A nanobody against a DUF1330 domain-containing protein, followed swap by swap

The target here is a DUF1330 domain-containing protein from Halioxenophilus aromaticivorans, and the binder is a nanobody, a single small antibody domain. Whether each change helped or hurt binding was predicted by computer, as were the structures, and no experiment has checked either.

Target sequence: MLHDLQKTQEMNNMTAYIIFTRENSIQDEKAMDQYSTMTRQAPKDPNLKPLVIYGDVRSLEGSTPDGVIILQFPDREKAESWYFSEDYQKAIPWRKKAADYRAFIVDGLG

Starting nanobody: QVQLQESGGGLVQAGGSLRLSCAASGNLLSIYEIGWYRQAPGKEREFVAAITWRGRTDYADSVKGRFTISRDNAKNTVYLQMNSLKPEDTAVYYCASDFPYYWGQGTQVTVSS

Predicted structure:
């Protein structure tokens, strides 16, 4: 019983990452401005730790994304809470209008 | 290692000038927008100026005509030239990319009367 609860808590604390890749150049700067304004005005999430903010990209295989962002969260629940927050969800349509992004969550090893 | 590093703050008399630097460790051209923000004691952080990857600029009304933001792609750096400084410009100045607006330690600017 206790051992199983501790293991469940340890699994729930596995680090999670949200990775954004901007696949092509920004195609709508006004939409990008709106996205930037909305995300700037949103409350900061204390669980969000940026690891990469459009860092220099060197492609090893395949096409090169125009930009990459990697955000770290304490666990998947915290990552989902941020992504599906009302403030961020309202901004997403502007980001999608501005450029082609992929976004996905990946669990880390701990 | 920080993505964007502020420098150039200091003590200056009213009417004087300072130039702040925001050095990027990555590719500056991949960042859509870099902005300068400031926070004075007891006040909320406020927008000062921003410059996009193609050079379009925007300024808070309180600094228009006195501050100029610029970029030097060869040096991977964004600058904030601050002229005609006033005591109310005293603050910690931060640079940040358009997303996720992560803040470092900033650089202190103190304008004495």
């Amino acid at each position: 019983m206790l051992h199983d609860l501790q293991k469940t808590q340890e699994m729930n604390n596995m680090t999670a990452y949200i990775i954004f890749t901007r696949e092509n150049s920004i195609q709508d700067e006004k939409a990008m401005d709106q996205y930037s304004t909305m995300t700037r005005q949103a409350p900061k999430d204390p669980n969000l730790k940026p690891l990469v903010i459009y860092g220099d990209v060197r492609s090893l295989e395949g096409s090169t994304p125009d930009g990459v962002i990697i955000l770290q969260f304490p666990d998947r629940e915290k990552a989902e809470s941020w992504y599906f927050s009302e403030d961020y969800q309202k901004a997403i349509p502007w980001r999608k209008k501005a450029a082609d992004y992929r976004a996905f969550i990946v669990d880390g090893l701990g | 290692q920080v993505q964007l590093q502020e420098s150039g703050g200091g003590l200056v008399q009213a009417g004087g000038s300072l130039r702040l630097s925001c050095a990027a460790s990555g590719n500056l051209l991949s960042i859509y927008e870099i902005g300068w923000y400031r926070q004075a004691p007891g006040k909320e952080r406020e927008f000062v100026a921003a410059i996009t990857w193609r050079g379009r600029t925007d300024y808070a009304d309180s600094v228009k005509g006195r501050f100029t933001i610029s970029r030097d792609n060869a040096k991977n750096t964004v600058y904030l030239q601050m002229n005609s400084l006033k005591p109310e410009d005293t603050a910690v100045y931060y640079c940040a990319s358009d997303f996720p607006y992560y803040w470092g330690q900033g650089t202190q600017v103190t304008v004495s009367s």

Residues are numbered sequentially along each chain, not by an antibody scheme. The starting nanobody sat across a mixed surface. Its first two binding loops, CDR1 and CDR2, faced an acidic stretch of target helix: binder Tyr32 met target Ile26, Glu29, Met32 and Asp33, while binder Arg54 and Arg56 formed salt bridges with target Glu29 and Asp33. Nearby, binder Ser30 and Ile31 lay against target Tyr54. The third loop, CDR3, covered greasier ground. Binder Phe99 sat among target Thr39, Ile69, Leu71, Trp82 and Tyr88, and binder Pro100 rested on target Pro50 and Ile53. Binder Tyr101 lay against target Arg40, near the basic residue Lys44. This design was the first incumbent, the design each new round had to beat.

The first round tried p.Phe99Tyr/p.Tyr101Trp in CDR3. Phe99 filled the greasy pocket just described, and Tyr101 touched target Arg40. The binder with p.Phe99Tyr/p.Tyr101Trp was predicted to be a far weaker hit than the incumbent, which stayed in place. The model settled on no dependable pose, so the new contacts are unknown. One possible reason is that Tyr99 brought a polar hydroxyl into a largely nonpolar pocket, though the two swaps were not separated.

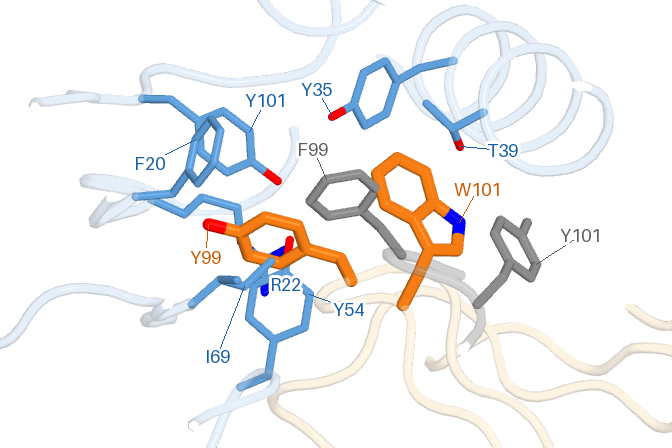
Binder swaps p.Phe99Tyr and p.Tyr101Trp laid onto the earlier design's pose, with old side chains in gray, new ones in orange and target residues, including Tyr35, Thr39 and Ile69, in blue. Here and below, any dashes link polar atoms that lie close in one sampled model; the description keeps to bonds found in a majority of the models.

The next round combined p.Tyr32Gln in CDR1 with p.Pro100Ile in CDR3. Tyr32 touched target Ile26, Glu29 and Met32 and hydrogen-bonded to Asp33 and to the backbone of Glu29; Pro100 lay on target Pro50 and Ile53. The predicted binding call for p.Tyr32Gln/p.Pro100Ile against the target was a heavy loss, and the incumbent stood. Again no trustworthy pose emerged. Gln can form hydrogen bonds but has no aromatic ring, which may have mattered beside Ile26 and Met32.

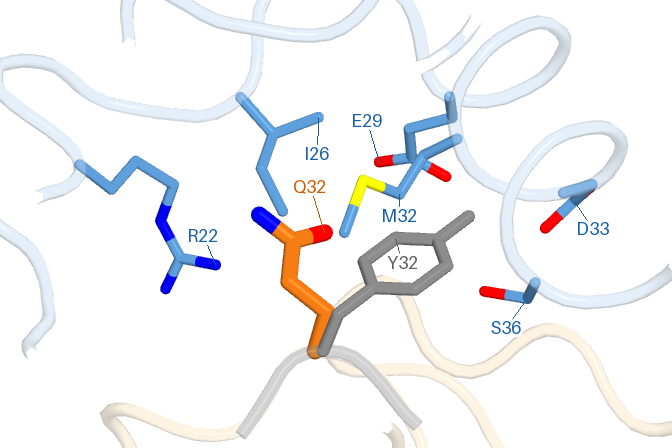
Binder swap p.Tyr32Gln laid onto the earlier design's pose, near target Ile26, Glu29, Met32 and Asp33.

Another round paired p.Ile31Ser in CDR1 with p.Pro100Asn in CDR3. Ile31 touched target Tyr54, and Pro100 again covered Pro50 and Ile53. The grip of the p.Ile31Ser/p.Pro100Asn variant on the target was predicted to loosen, clearly but less drastically than in the rounds before, and the incumbent was kept. The placement was too uncertain to read contacts from. Both swaps put a polar side chain where a nonpolar one had been, a plausible cost against Tyr54 and Ile53.

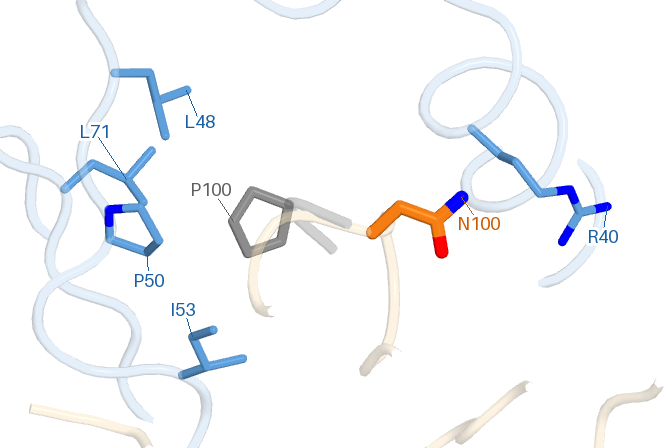
Binder swap p.Pro100Asn laid onto the earlier design's pose, near target Pro50, Ile53 and Leu71.

The following round made p.Tyr32Arg/p.Tyr101Phe. Tyr32 held the same contacts with the acidic helix as before, and Tyr101 lay against target Arg40. What p.Tyr32Arg/p.Tyr101Phe produced, where the target was concerned, was predicted to be much weaker binding, so the incumbent remained. No pose could be relied on. Arg32 would have brought a positive charge towards Glu29 and Asp33, yet that evidently did not rescue the pair; the loss of Tyr32's ring is one likely reason.

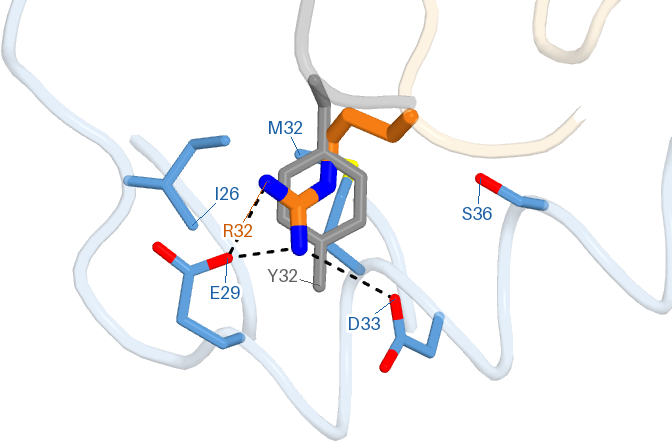
Binder swap p.Tyr32Arg near target Ile26, Glu29, Met32 and Asp33.

Next came p.Ser30Leu in CDR1 with p.Tyr101Asp in CDR3. Ser30 made a hydrogen bond to target Arg22 through its backbone and touched Tyr54, while Tyr101 touched Arg40. The sequence containing p.Ser30Leu/p.Tyr101Asp was predicted to bind the target more tightly, and it became the incumbent. Leu30 kept the old contacts and added target Asp66, and Asp101 formed a salt bridge with Lys44. Binder Tyr37 gained a hydrogen bond to Arg40, while binder Ile31 moved from Tyr54 to Ile53. The new charge pairing with Lys44 may have helped, but the two swaps cannot be credited separately.

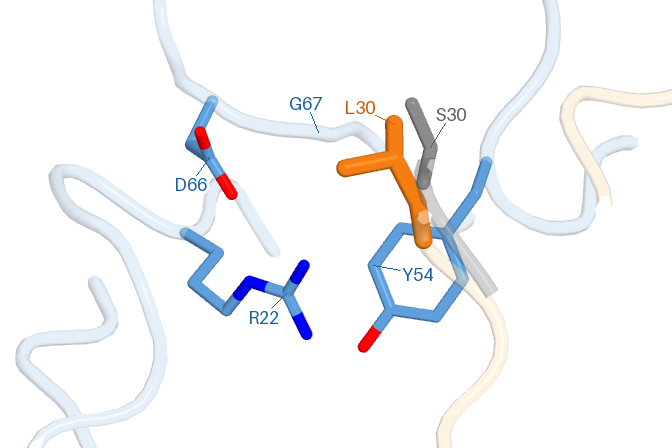
Binder swap p.Ser30Leu near target Arg22, Tyr54, Asp66 and Gly67.

A single swap followed on that design, p.Leu30Ala. Leu30 touched target Tyr54 and Asp66 and hydrogen-bonded to Arg22 through its backbone. The interaction between the target and the p.Leu30Ala variant was predicted to benefit, and the variant, with Ala30 and Asp101, became the incumbent. Ala30 kept the backbone hydrogen bond and the Tyr54 contact but gave up Asp66; Ile31 returned to Tyr54. Some contacts elsewhere were lost, so the contact list does not fully explain the gain. Removing a bulky greasy side chain from beside the charged Asp66 is one possibility.

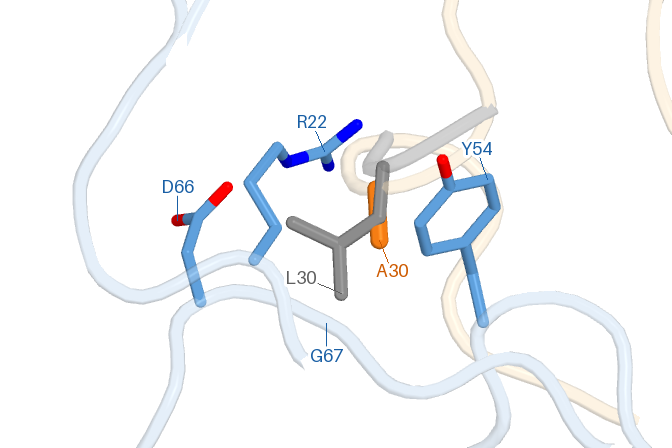
Binder swap p.Leu30Ala near target Arg22, Tyr54, Asp66 and Gly67.

The next round tested p.Arg56Gly alone, in CDR2. Arg56 formed a salt bridge with target Asp33. The binder with p.Arg56Gly was predicted to be a far weaker hit than the incumbent, which was retained. Gly56 had no lasting contact with the target. Binder Arg54 now touched Glu29, but binder Asp98 lost its side-chain hydrogen bond to Ser36 and Phe99 lost Thr39. The simplest inference is that Gly, having no side chain, could not replace the charge pairing with Asp33.

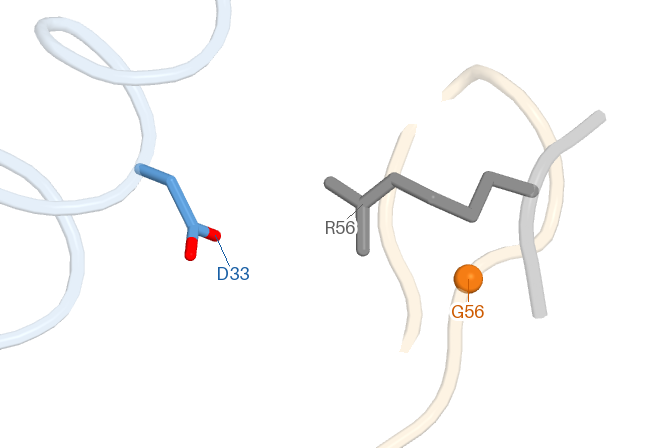
Binder swap p.Arg56Gly near target Asp33.

A triple swap came next, p.Arg54Tyr/p.Asp98Gly/p.Pro100Val. Arg54 formed a salt bridge with target Glu29, Asp98 hydrogen-bonded to Ser36, and Pro100 now covered Pro50, Ile53, Ile69 and Leu71. The predicted binding call for p.Arg54Tyr/p.Asp98Gly/p.Pro100Val against the target was a severe loss, and the incumbent held. The pose was unreliable. The swaps removed both the charge facing Glu29 and the side chain that reached Ser36, either of which could have contributed.

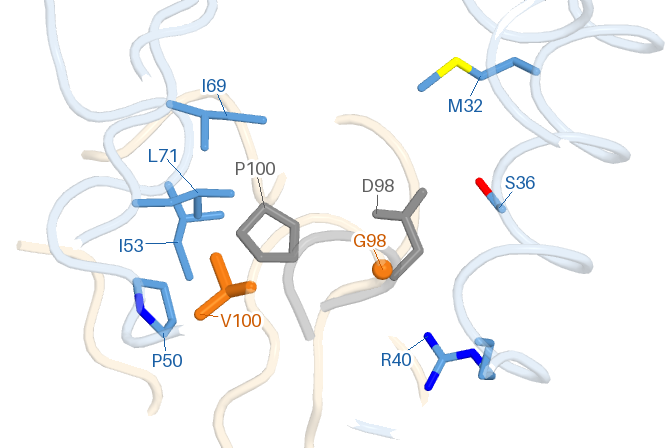
Binder swaps p.Pro100Val and p.Asp98Gly laid onto the earlier design's pose, near target Ser36, Pro50, Ile53 and Ile69.

Then p.Gly26Arg was tried alone, at the start of CDR1, where Gly26 only grazed target Asp56. The grip of the p.Gly26Arg variant on the target was predicted to loosen greatly, leaving the incumbent unchanged. Arg26 did lie against the oppositely charged Asp56, and Phe99 reached Ile69. However, binder Trp53 lost its hydrogen bond to Glu29, and Asp98 lost its contacts with Ser36. Fitting so large a side chain in place of Gly may have disturbed these better contacts.

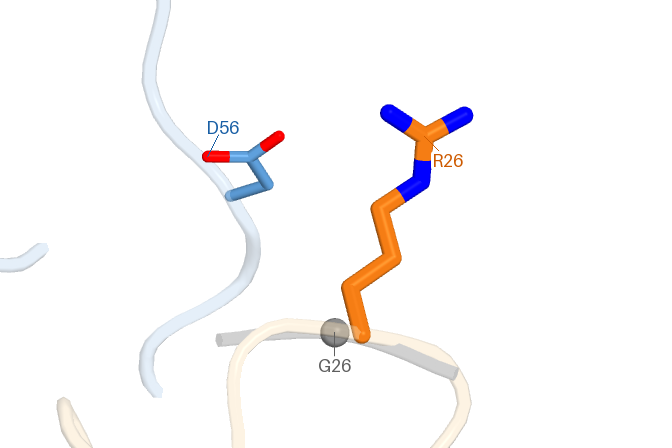
Binder swap p.Gly26Arg near target Asp56.

Its neighbour in CDR1 was the subject of the following round, p.Asn27Tyr. Asn27 had only light contact with target Tyr54, Gly55 and Asp56. What p.Asn27Tyr produced, where the target was concerned, was predicted to be much weaker binding, and the incumbent stayed. No firm pose was found, so the cause is unclear; the greater bulk of Tyr is one candidate.

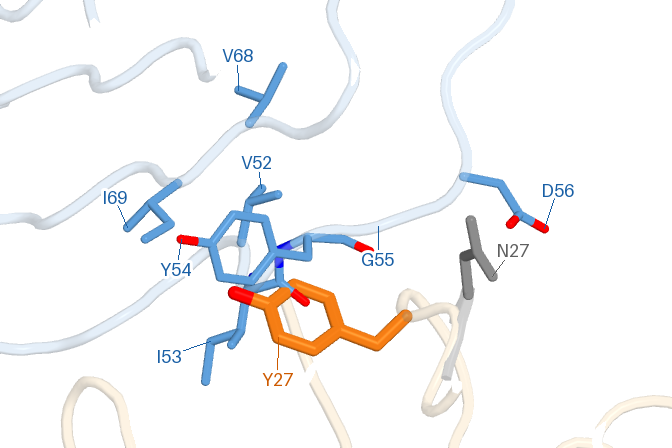
Binder swap p.Asn27Tyr laid onto the earlier design's pose, near target Tyr54, Gly55 and Asp56.

Attention returned to CDR3 with p.Asp98Glu/p.Pro100Gly. Asp98 hydrogen-bonded to target Ser36, and Pro100 covered Pro50, Ile53, Ile69 and Leu71. The sequence containing p.Asp98Glu/p.Pro100Gly was predicted to bind the target far more loosely, so the incumbent was kept. The new contacts could not be read with confidence. Gly100 offered no side chain to cover the nonpolar patch, while Glu98 kept the charge but was longer; which swap did more harm is unknown.

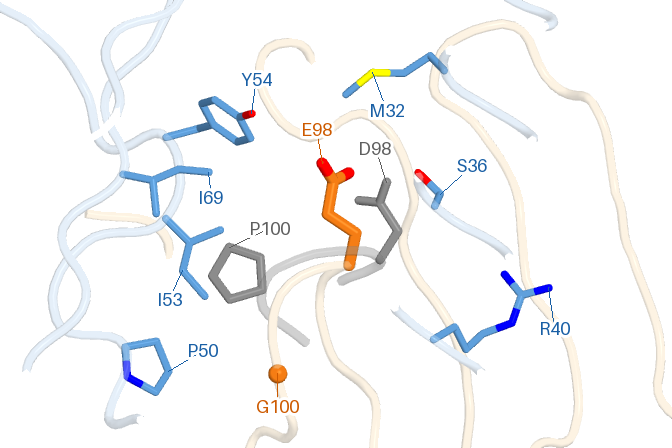
Binder swaps p.Asp98Glu and p.Pro100Gly near target Ser36, Pro50, Ile53 and Ile69.

The next pair was p.Tyr32Trp/p.Phe99Met. Tyr32 touched target Ile26, Met32 and Asp33 and hydrogen-bonded to Asp33 and the backbone of Glu29, and Phe99 sat among Tyr35, Thr39, Trp82 and Tyr88. The interaction between the target and the p.Tyr32Trp/p.Phe99Met variant was predicted to suffer badly, and the incumbent survived. The modelled pose was not dependable. Trp32 kept an aromatic ring but lost the tyrosine hydroxyl, and Met99 was greasy but not aromatic, so each gave up part of what the old residue offered.

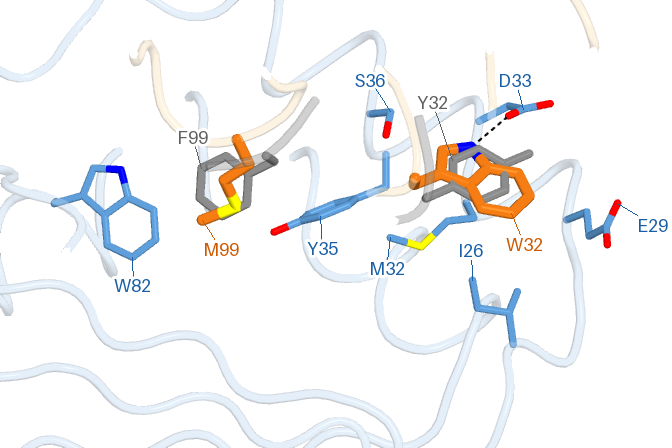
Binder swaps p.Tyr32Trp and p.Phe99Met near target Ile26, Glu29, Asp33, Tyr35 and Trp82.

Another triple followed: p.Ala30Leu/p.Trp53Tyr/p.Asp98Gln. Ala30 held the backbone hydrogen bond to target Arg22 and touched Tyr54; Trp53, in CDR2, touched Ile26 and hydrogen-bonded to Glu29; Asp98 bonded to Ser36. The binder with p.Ala30Leu/p.Trp53Tyr/p.Asp98Gln was predicted to be a far weaker hit than the incumbent, which remained. No pose was secure. Since Leu30 had featured in an earlier incumbent, the other two swaps probably account for much of the fall, though this was not isolated.

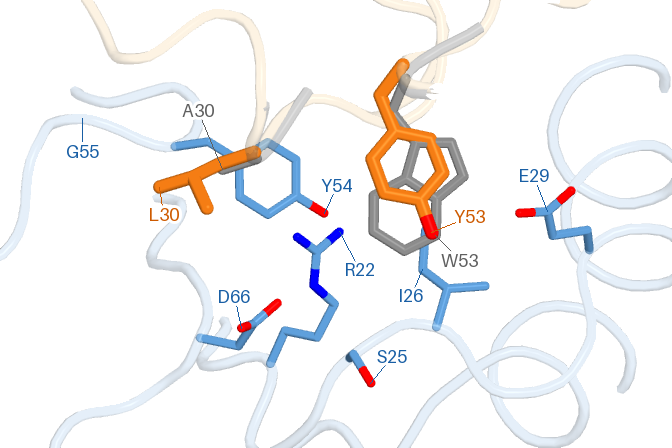
Binder swaps p.Ala30Leu and p.Trp53Tyr near target Arg22, Ile26, Glu29, Tyr54 and Asp66.

Trp53 was then changed by itself, as p.Trp53Arg. It was still touching target Ile26 and hydrogen-bonding to Glu29. The predicted binding call for p.Trp53Arg against the target was a large loss, and the incumbent stood. The pose was again too doubtful to interpret in detail. Arg could in principle pair with Glu29, but it lacks the broad aromatic surface that Trp laid against Ile26.

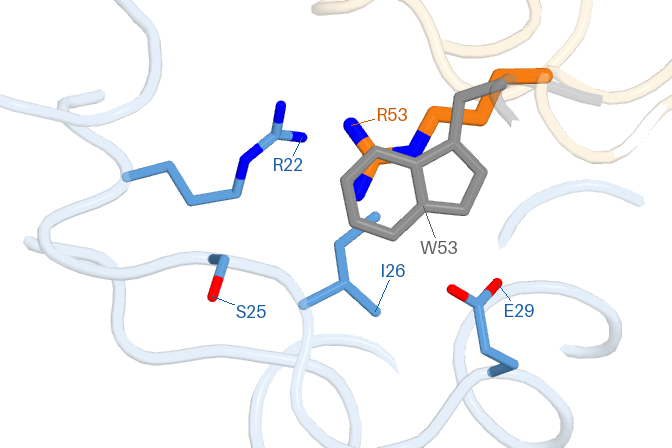
Binder swap p.Trp53Arg near target Arg22, Ile26 and Glu29.

The next round joined p.Ala30Ser/p.Ala96Glu/p.Asp101Gln. Ala30 made the backbone hydrogen bond to target Arg22 and touched Tyr54, Ala96 in CDR3 scarcely met Arg40, and Asp101 held the salt bridge with Lys44. The grip of the p.Ala30Ser/p.Ala96Glu/p.Asp101Gln variant on the target was predicted to tighten greatly, and it became the incumbent. Ser30 kept its old contacts and added a side-chain hydrogen bond to the backbone of Asp66. Glu96 formed a salt bridge with Arg40, and Gln101 exchanged the one with Lys44 for a hydrogen bond. Binder Gln3 also bonded to the backbone of Ile53, while Tyr37 lost its bond to Arg40. The new charge pairing at Arg40 is a likely contributor, but the three swaps were not tested apart.

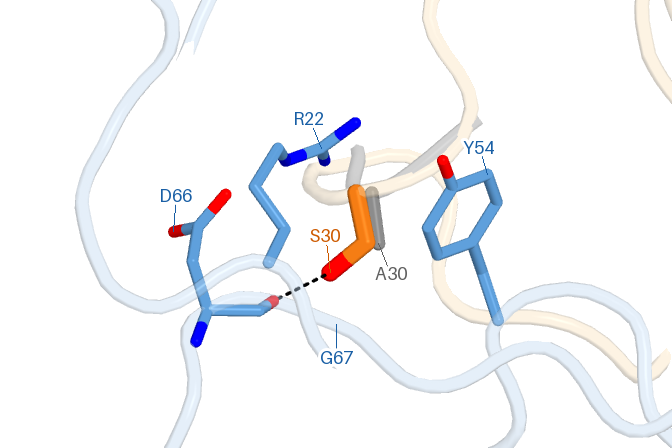
Binder swap p.Ala30Ser near target Arg22, Tyr54, Asp66 and Gly67.

On this design, p.Glu33Tyr/p.Asp98Trp/p.Pro100His was tried. Glu33, in CDR1, formed a salt bridge with target Arg40 despite lying close to the like-charged Asp33; Asp98 bonded to Ser36, and Pro100 covered its nonpolar patch. What p.Glu33Tyr/p.Asp98Trp/p.Pro100His produced, where the target was concerned, was predicted to be much weaker binding, and the incumbent was unchanged. No usable pose resulted. The loss of two acidic side chains, one of them paired with Arg40, may be part of the reason.

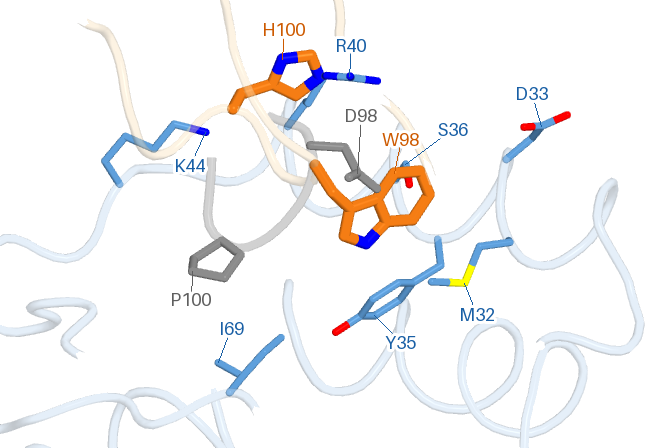
Binder swaps p.Pro100His and p.Asp98Trp laid onto the earlier design's pose, near target Ser36, Arg40, Lys44 and Ile69.

The following round made p.Glu33Gln/p.Phe99Ile. Glu33 held its salt bridge with target Arg40, and Phe99 sat among Tyr35, Thr39, Ile69, Trp82 and Tyr88. The sequence containing p.Glu33Gln/p.Phe99Ile was predicted to bind the target far more loosely, and the incumbent stayed. Gln33 made only slight contact with Arg40. Ile99 touched Met32, Tyr35 and Ser36 but no longer reached Thr39, Ile69, Trp82 or Tyr88, and Pro100 lost Pro50 and Leu71. The likely costs were a missing charge at Glu33 and a missing ring at Phe99, in unknown proportion.

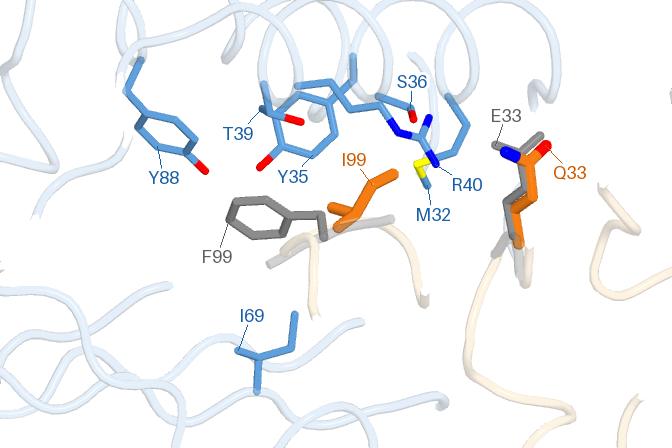
Binder swaps p.Phe99Ile and p.Glu33Gln near target Tyr35, Thr39, Arg40, Ile69 and Tyr88.

The round after that combined p.Gly26Asp/p.Ser30Asp/p.Pro100Ala. Gly26 lightly met target Ile53, Tyr54 and Gly55; Ser30 bonded to Arg22 and Asp66 and touched Tyr54; Pro100 covered Pro50, Ile53, Ile69 and Leu71. The interaction between the target and the p.Gly26Asp/p.Ser30Asp/p.Pro100Ala variant was predicted to suffer severely, so the incumbent was not replaced. Its pose could not be trusted. Asp30 would have placed a negative charge near the target's own Asp66, a plausible source of repulsion.

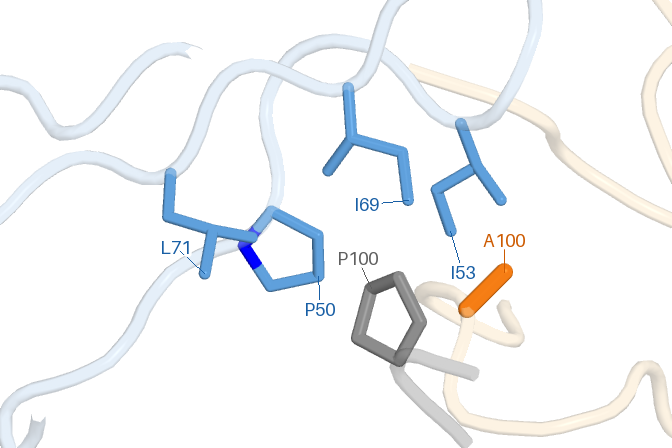
Binder swap p.Pro100Ala laid onto the earlier design's pose, near target Pro50, Ile53, Ile69 and Leu71.

The overall best was therefore the design with Ser30, Glu96 and Gln101. Because position 30 had come back to its original Ser, it differed from the starting nanobody only by p.Ala96Glu/p.Tyr101Gln, and it was predicted to bind far better than that start.

Best design: QVQLQESGGGLVQAGGSLRLSCAASGNLLSIYEIGWYRQAPGKEREFVAAITWRGRTDYADSVKGRFTISRDNAKNTVYLQMNSLKPEDTAVYYCESDFPQYWGQGTQVTVSS

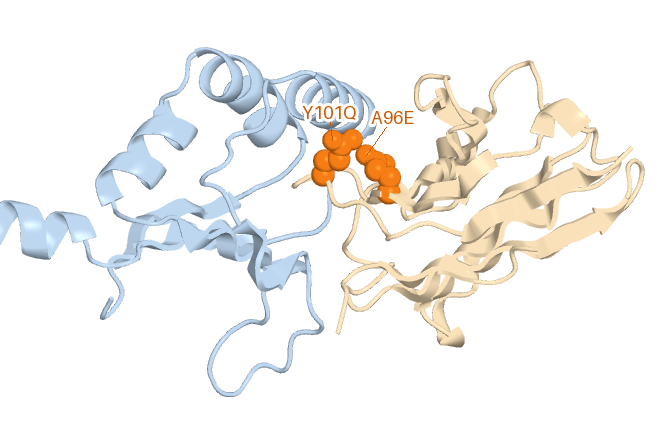
The whole complex of the best design, with the target in pale blue, the binder in pale orange and the side chains that differ from the start, Glu96 and Gln101, as orange spheres.

Taken together, the predictions favored a binder that matches this target's surface patch by patch. Towards the acidic helix, at target Glu29 and Asp33, they favored a positive charge at binder position 56, where the lone swap to Gly lost heavily, and Trp at position 53, where Arg alone also lost. They favored Tyr at position 32, which offers both a ring and a hydroxyl; Gln, Arg and Trp all fell short, though always alongside another swap. Towards target Arg40, acidic side chains at 33 and 96 looked useful, and near Lys44 both Asp and Gln at 101 appeared in improved designs, but none of these was tested alone.

For the nonpolar ground around target Ile53, Ile69 and Trp82, the predictions favored keeping Phe99 and Pro100. Every replacement lost, polar or greasy, but each came with company, so the exact penalty for any one is unknown. The same caution applies to Asp98, which reaches target Ser36. At position 30, beside target Asp66, a small side chain looked best: Ala beat Leu directly, Ser appeared in the best design, and Asp appeared only in a losing combination. Finally, the predictions advised against bulk at the edge of CDR1, where p.Gly26Arg and p.Asn27Tyr each lost heavily alone.